The starting design is a nanobody set against HslV, the ATP-dependent protease subunit from Cereibacter sphaeroides. Every structure here is computed, as is every gain or loss in binding, and none has been measured.

Target sequence: MAEDRFPGWHGTTILAVRRGGEVVVAGDGQVSLGQTVIKGTARKVRRLSPGGHEVVAGFAGSTADAFTLLERLEKKLEAAPGQLARACVELAKDWRMDKYLRNLEAMLIVTDGETLLVLTGAGDVLEPEHDVTAIGSGGNFALAAARGLMATDLPAEEIARKAMAIAADICVYTNGNLTVERISK

Starting nanobody: QVQLVESGGGLVQAGDSLRLACAASGITVEYYDMGWFRQAPGKEREYIARINQKGDGTYYADSVKGRYTISRDNAKNTAYLQMNSLKPEDTANYYCAAGGGADDYTDESDYSYWGQGTQVTVSS

The two are predicted to dock like this:
């Protein structure tokens, strides 16, 4: 079985910050192939309303992988309305076991404004310990900056925007063209 | 606590100019798109201007294009709306908002923080 990888593609930094009864998810717009910027305005953070329950998701990976995973996430959420963690566990199981999904190279951040989760193709469903999580090429930079800013009294959106600006300054694969979604339950 | 405070409104005559200011505290304007909205009595709120975070992209509604100019001064943590050649139909309560994203959407839901408004009245 051939490995389904796309070496040389880089992009997408997604950061989520939980504070004050809300979660803010911010994603940059850059997609790169090797050393070449292909797009600077990609939208990698989406708002979904399956069954009338709002969810915000950010993804790192190809656009095709994102559409596939978001479609499956919506179906799981429709089957388990208002049960984000259950829907995510079921998606992660499918992701690991399904012959088409398990070849996708992506990670997801998903939140309903109260619960904040990270999903991987290895079947992981992780809740962050510090109300901050990040994925993608500049994820560790955004995470570190946001962790430091959590020591302040700034609102979640200010933390997210500042941390993403720091990540964009450090990471060659991250730009300042943000998509920002704010959700509370 | 985040606050956006509009100032510079008032009563003027048709043809006059006004400059509105939106002073922010609790956030750093530099990291946001800044927008101006207005609401005339009995009308829905109208999105009239936006300046993106970088300051190199602007949007203006057709009703004000050519007469209004949005700007920002990040050092003062303030956004501005210069309004020239005012008409009676420009009479409205004017609101400043901070938020935005990568796209030039004109949706109120793109803005996270809002001011309380400043009244502009233009008489003949």
């Amino acid at each position: 079985m051939a490995e389904d990888r796309f070496p040389g593609w880089h992009g997408t930094t997604i950061l989520a910050v939980r504070r004050g009864g809300e979660v803010v998810v911010a994603g940059d717009g850059q997609v790169s192939l090797g050393q070449t910027v292909i797009k600077g305005t990609a939208r990698k953070v989406r708002r979904l309303s399956p069954g009338g329950h709002e969810v915000v998701a950010g993804f790192a990976g190809s656009t095709a992988d994102a559409f596939t995973l978001l479609e499956r996430l919506e179906k799981k959420l429709e089957a388990a309305p208002g049960q984000l963690a259950r829907a995510c566990v079921e998606l992660a199981k499918d992701w690991r076991m399904d012959k088409y999904l398990r070849n996708l190279e992506a990670m997801l951040i998903v939140t309903d404004g109260e619960t904040l989760l990270v999903l991987t193709g290895a079947g992981d469903v992780l809740e962050p310990e510090h109300d901050v999580t990040a994925i993608g090429s500049g994820g560790n930079f955004a995470l570190a900056a946001a962790r430091g800013l959590m020591a302040t009294d700034l609102p979640a959106e200010e933390i997210a925007r500042k941390a993403m600006a720091i990540a964009a300054d450090i990471c060659v694969y991250t730009n300042g063209n943000l998509t920002v979604e704010r959700i509370s339950k | 606590q985040v606050q956006l405070v509009e100032s510079g409104g008032g009563l003027v005559q048709a043809g006059d100019s006004l400059r509105l200011a939106c002073a922010a505290s609790g956030i750093t304007v530099e990291y946001y798109d800044m927008g101006w909205f207005r609401q005339a009595p009995g009308k829905e709120r109208e999105y009239i201007a936006r300046i993106n975070q970088k300051g190199d992209g602007t949007y203006y509604a057709d009703s004000v294009k050519g007469r209004y100019t949005i700007s920002r001064d990040n050092a003062k943590n303030t956004a501005y709306l210069q309004m020239n050649s005012l008409k009676p139909e420009d009479t409205a309560n004017y609101y400043c908002a901070a938020g935005g994203g990568a796209d030039d959407y004109t949706d109120e839901s793109d803005y996270s923080y809002w001011g309380q408004g400043t009244q502009v009245t233009v008489s003949s």

Residues are numbered sequentially along each chain, without an antibody numbering scheme. The nanobody's CDR1 lies along a target helix, with Ile27, Thr28 and Tyr32 meeting Glu158, and Tyr31 covering Arg161, Lys162 and Ala165. In CDR3, the backbones of Gly99 and Gly100 hydrogen-bond to the target's Arg161, while Asp103 forms a salt bridge with its Arg43.

Each trial makes swaps in the nanobody and is compared with the reference, the best design so far.

## Trial 1: Y113D

What happens when Tyr113 in CDR3 becomes aspartate?

Result: Predicted affinity falls. The tyrosine grazes the target's Pro155 and Glu157, whereas aspartate finds no lasting partner, and the binder's Ile27 loses touch with Glu158. Negative charge may be unwelcome beside this acidic patch.

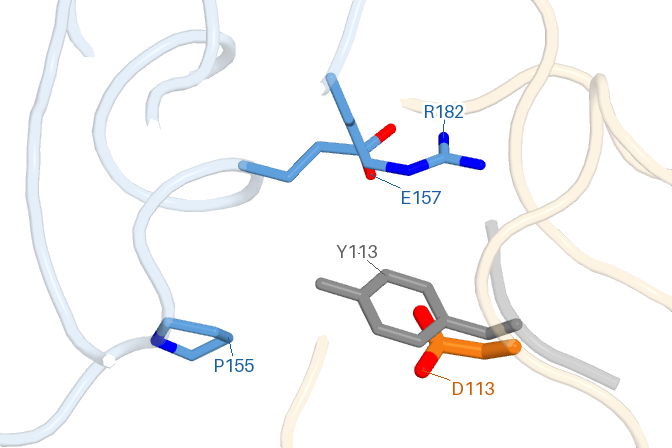
Y113D near Pro155, Glu157 and Arg182, with the old side chain gray, the new one orange and target residues blue. These views use one predicted model apiece and draw its polar contacts as dashes; the text counts only contacts that most of the models share.

## Trial 2: A102G

Does the methyl group of Ala102 in CDR3 matter?

Result: Removing it is predicted to improve binding, and A102G joins the reference. Alanine rests against the target's Asn177 and pairs backbones with Leu178. Glycine instead hydrogen-bonds to Arg43 through its backbone, and neighboring Gly101 gains a backbone pairing with the target's Val180. Added flexibility probably lets the loop settle along this strand, even though Asp103 now approaches the target's like-charged Glu181.

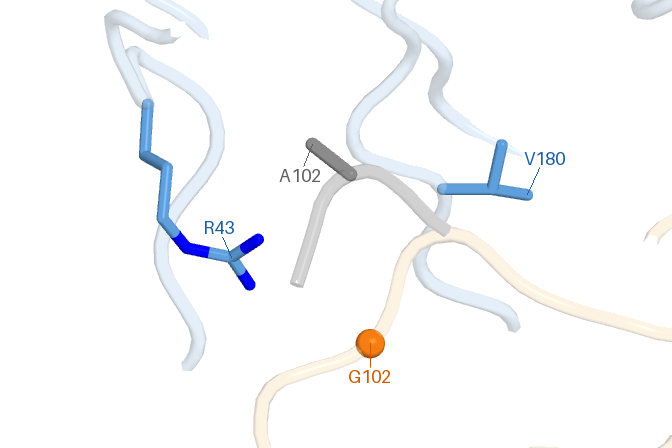
A102G with Arg43 and Val180, the old binder overlaid on the new pose.

## Trial 3: T28V

Can valine, similar in shape, replace Thr28 in CDR1?

Result: Predicted affinity falls sharply. Threonine hydrogen-bonds to the target's Glu158 through both backbone and side chain, while the valine variant cannot be placed reliably. Losing the hydroxyl and adding a nonpolar group beside charged residues may both contribute.

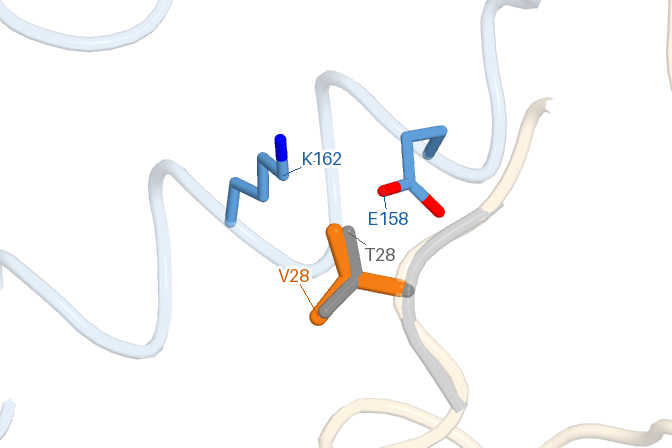
T28V overlaid on the earlier pose, near Glu158 and Lys162.

## Trial 4: Y31F/G100A

What if Tyr31 in CDR1 loses its hydroxyl while Gly100 in CDR3 gains a methyl?

Result: This is a far poorer predicted binder, with no dependable pose. Both original residues hydrogen-bond to the target's Arg161 through their backbones. Alanine may crowd that approach, but the two swaps cannot be separated.

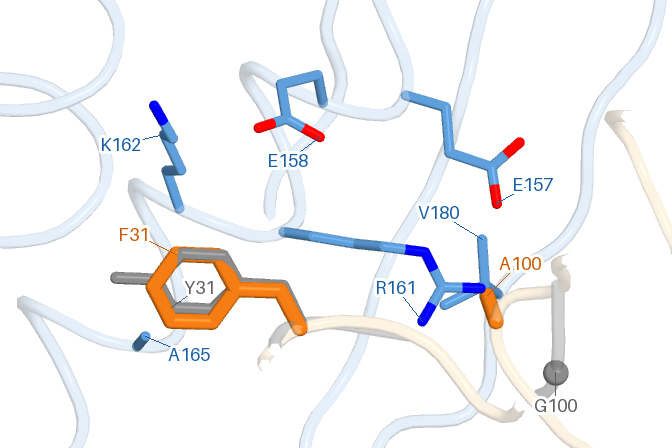
Y31F/G100A overlaid on the earlier pose, around Glu158, Arg161 and Val180.

## Trial 5: Y31W/G102H

How do tryptophan at 31 and histidine at 102 fare together?

Result: They are predicted to impair binding. Tryptophan keeps the target's Lys162 and Ala165 but loses Arg161, and histidine only brushes Arg43, without glycine's hydrogen bond. The binder's Ser112 gains a backbone bond to Arg182, while Ile27 slips off Glu158. Either bulkier residue could be responsible.

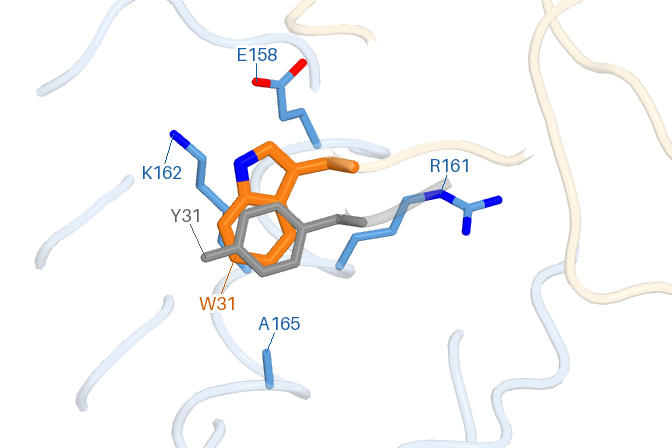
Y31W beside Glu158, Arg161, Lys162 and Ala165.

## Trial 6: G101Y/D103Y

What do tyrosines at CDR3 positions 101 and 103 do?

Result: Predicted affinity drops steeply, and the pose becomes uncertain. In the reference, Gly101 pairs with the target's Val180 and Asp103 bridges to Arg43. Crowding at the strand or loss of the salt bridge could explain the drop.

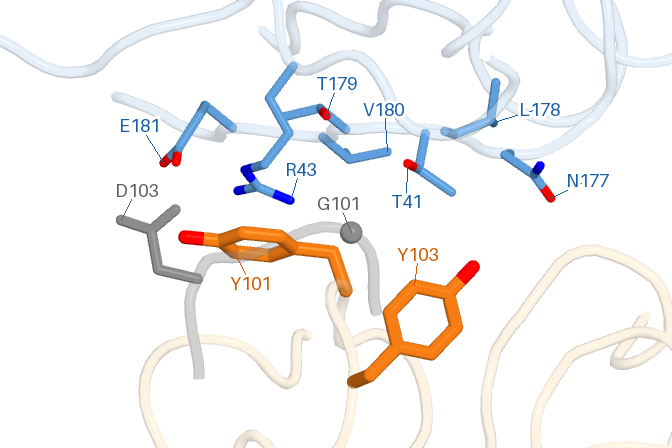
G101Y/D103Y overlaid on the earlier pose, near Arg43, Val180 and Glu181.

## Trial 7: I27K

How does lysine do in place of Ile27 in CDR1?

Result: It makes a much poorer predicted binder. Isoleucine leans on the target's Glu158, so a positive charge might seem suitable, yet no credible pose emerges. The contacts do not explain this, though isoleucine may help shape CDR1.

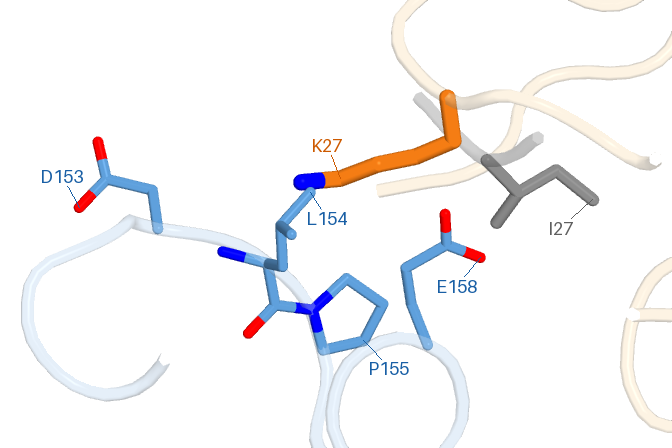
I27K overlaid on the earlier pose, near Asp153, Pro155 and Glu158.

## Trial 8: T28S/G102A

What follows when Thr28 becomes serine and alanine returns to 102?

Result: Predicted affinity falls. Serine preserves both hydrogen bonds to the target's Glu158. Alanine restores the Leu178 pairing, and the bond from Gly101 to Val180 disappears. This reverses the shift in trial 2, making alanine the likelier cause.

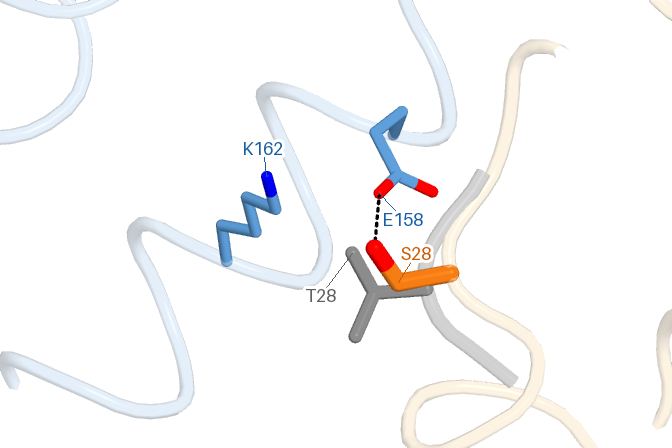
T28S beside Glu158 and Lys162.

## Trial 9: G102E/Y111W

How does CDR3 respond to glutamate at 102 and tryptophan at 111?

Result: The pair is predicted to impair binding severely. Glutamate gives up glycine's bond to the target's Arg43 and merely skims the area. Tryptophan grazes Arg182, where tyrosine had no stable contact. Backbone bonds from Gly99 to Arg161 and Gly101 to Val180 both vanish, suggesting a displaced loop.

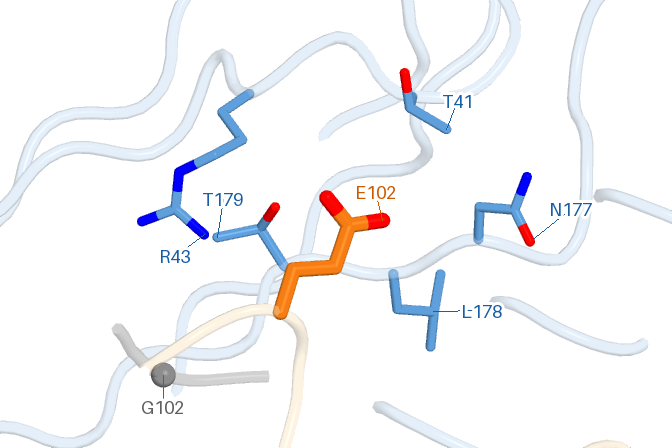
G102E near Thr41, Arg43 and Leu178, the old binder overlaid on the new pose.

## Trial 10: Y31M/S109G

What about methionine at 31, with glycine replacing Ser109 in CDR3?

Result: Predicted affinity is essentially unchanged, and the reference stays. Methionine keeps the backbone bond to the target's Arg161 and lies against Arg161 and Lys162, though it misses Ala165. Position 109 loses only a faint touch on Arg182. An aromatic ring at 31 appears dispensable.

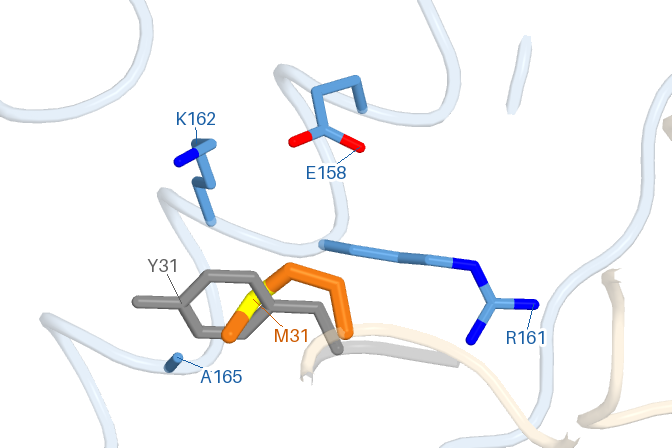
Y31M beside Glu158, Arg161, Lys162 and Ala165.

## Trial 11: G101Y/Y113K

What happens with tyrosine at 101 and lysine at 113?

Result: Predicted affinity plunges, and the placement is unreliable. Tyr113 had only light target contacts, whereas Gly101 held the backbone pairing with Val180. Trial 6 shares G101Y and fares similarly, which casts suspicion on that swap without isolating it.

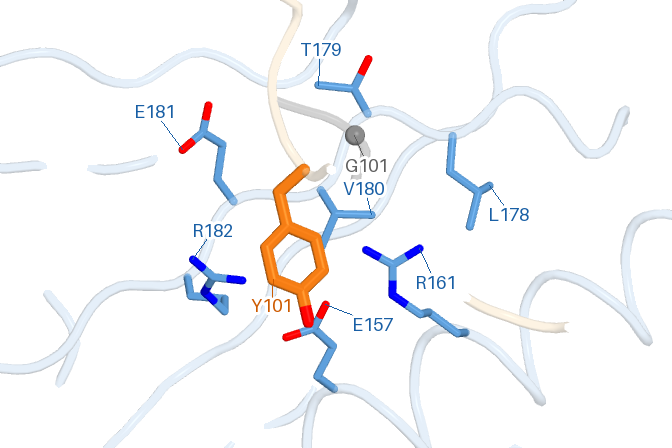
G101Y overlaid on the earlier pose, near Arg161, Val180 and Glu181.

## Trial 12: T28N/S112I

How do asparagine at 28 and isoleucine at CDR3 position 112 compare with the reference?

Result: The variant is a far poorer predicted binder and has no trustworthy pose. Thr28 hydrogen-bonds to the target's Glu158, and Ser112 to Glu157 and Arg182. Isoleucine may be too bulky between those charges, but asparagine could also be at fault.

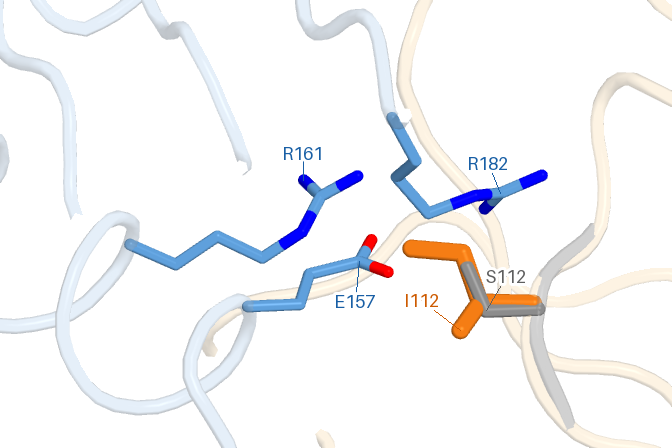
S112I overlaid on the earlier pose, near Glu157, Arg161 and Arg182.

## Trial 13: G100S

Is there room for serine at 100?

Result: This swap alone is predicted to impair binding greatly, leaving the pose in doubt. Gly100 hydrogen-bonds to the target's Arg161 through its backbone. Together with trial 4, this suggests a space or backbone bend that only glycine suits.

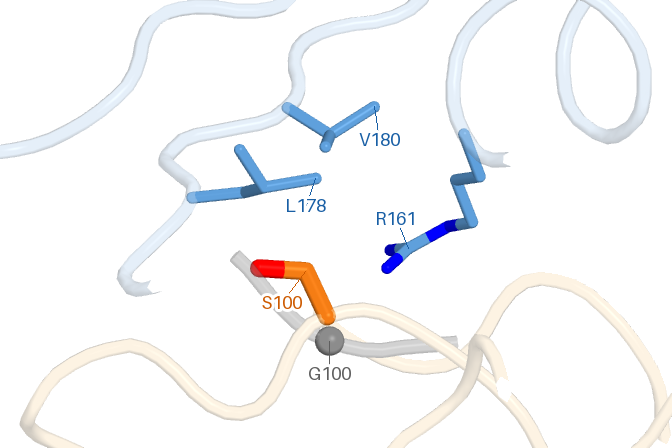
G100S near Arg161, Leu178 and Val180.

## Trial 14: G102E

What does glutamate at 102 do on its own?

Result: Predicted affinity falls, though less than with Y111W alongside. Glutamate forms no salt bridge with the target's Arg43, instead resting on Thr41 and Asn177 and pairing backbones with Leu178. As with alanine, the bond from Gly101 to Val180 is lost, so a side chain here seems to reposition the loop.

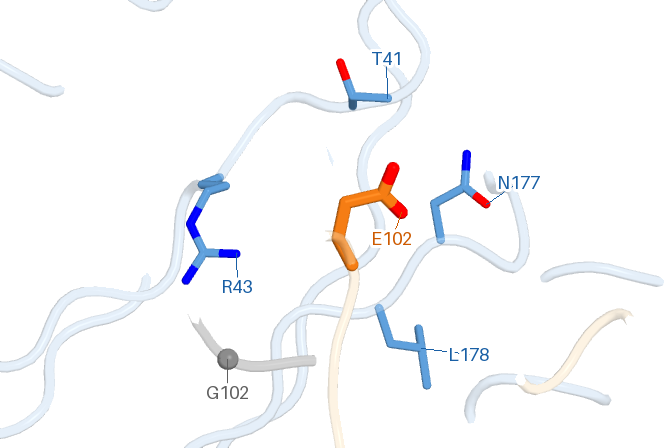
G102E near Thr41, Arg43, Asn177 and Leu178, the old binder overlaid on the new pose.

## Trial 15: Y32Q

Can glutamine stand in for Tyr32 in CDR1?

Result: Predicted affinity falls a long way, and no convincing pose remains. Tyrosine lies against the target's Glu157, Glu158 and Arg161 and hydrogen-bonds to both the backbone and side chain of Glu158. Glutamine can form hydrogen bonds but probably lacks the ring's reach and broad surface.

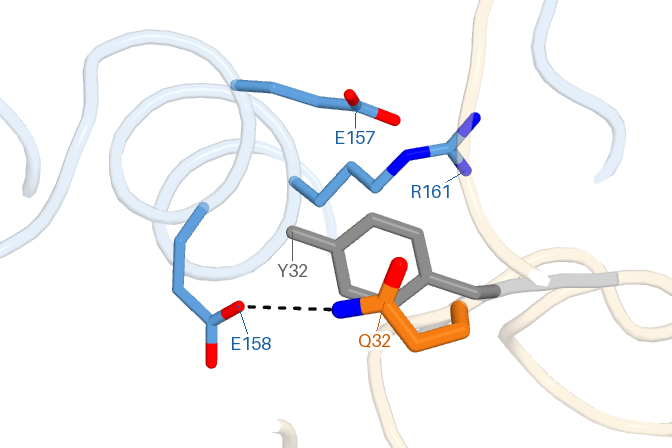
Y32Q beside Glu157, Glu158 and Arg161.

## Trial 16: T28D/S112G

What comes of aspartate at 28 with glycine at 112?

Result: Predicted affinity rises, and both swaps join the reference. Aspartate keeps the backbone bond to the target's Glu158 and trades the side-chain bond for a salt bridge with Lys162, despite the like charge of Glu158 nearby. Glycine gives up serine's bonds to Glu157 and Arg182, but the binder's Asp110 gains a backbone bond to Arg182 and Tyr113 settles against Glu157. Either swap, or both, could account for the gain.

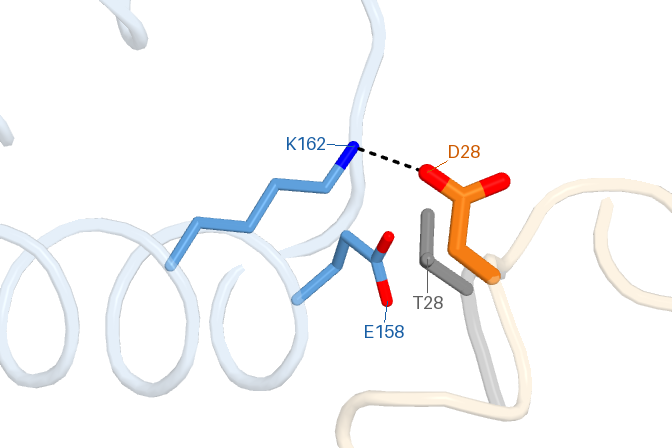
T28D beside Glu158 and Lys162.

## What the target favors

The best design carries T28D/A102G/S112G. It is a far better predicted binder than the start, and its interface is modelled with confidence.

Final nanobody: QVQLVESGGGLVQAGDSLRLACAASGIDVEYYDMGWFRQAPGKEREYIARINQKGDGTYYADSVKGRYTISRDNAKNTAYLQMNSLKPEDTANYYCAAGGGGDDYTDESDYGYWGQGTQVTVSS

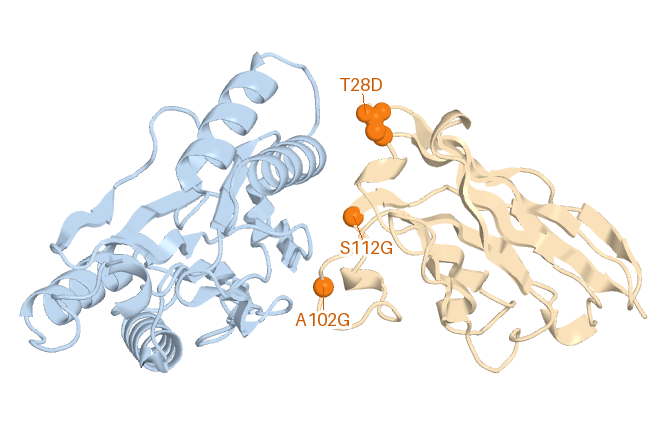
The final complex, with the target pale blue, the binder pale orange and side chains that differ from the start as orange spheres.

Along the target's helix, the predictions favor keeping the binder's Ile27 and Tyr32 against Glu158. Position 28 appears to suit a small hydroxyl for Glu158 or, alongside Gly112, an aspartate that reaches Lys162. Position 31 accepts tyrosine or apparently methionine across Arg161 and Lys162.

In CDR3, they favor glycines from 99 to 102, whose backbones reach the target's Arg161, Val180 and Arg43, followed by Asp103 for the salt bridge to Arg43. A small residue at 112 and tyrosine at 113 suit the surface around Glu157 and Arg182.

The predictions argue against side chains at 100, 102 and probably 101, and against lysine at 27, valine at 28, glutamine at 32 and aspartate at 113. In these models, a close backbone fit to the target matters more than added bulk.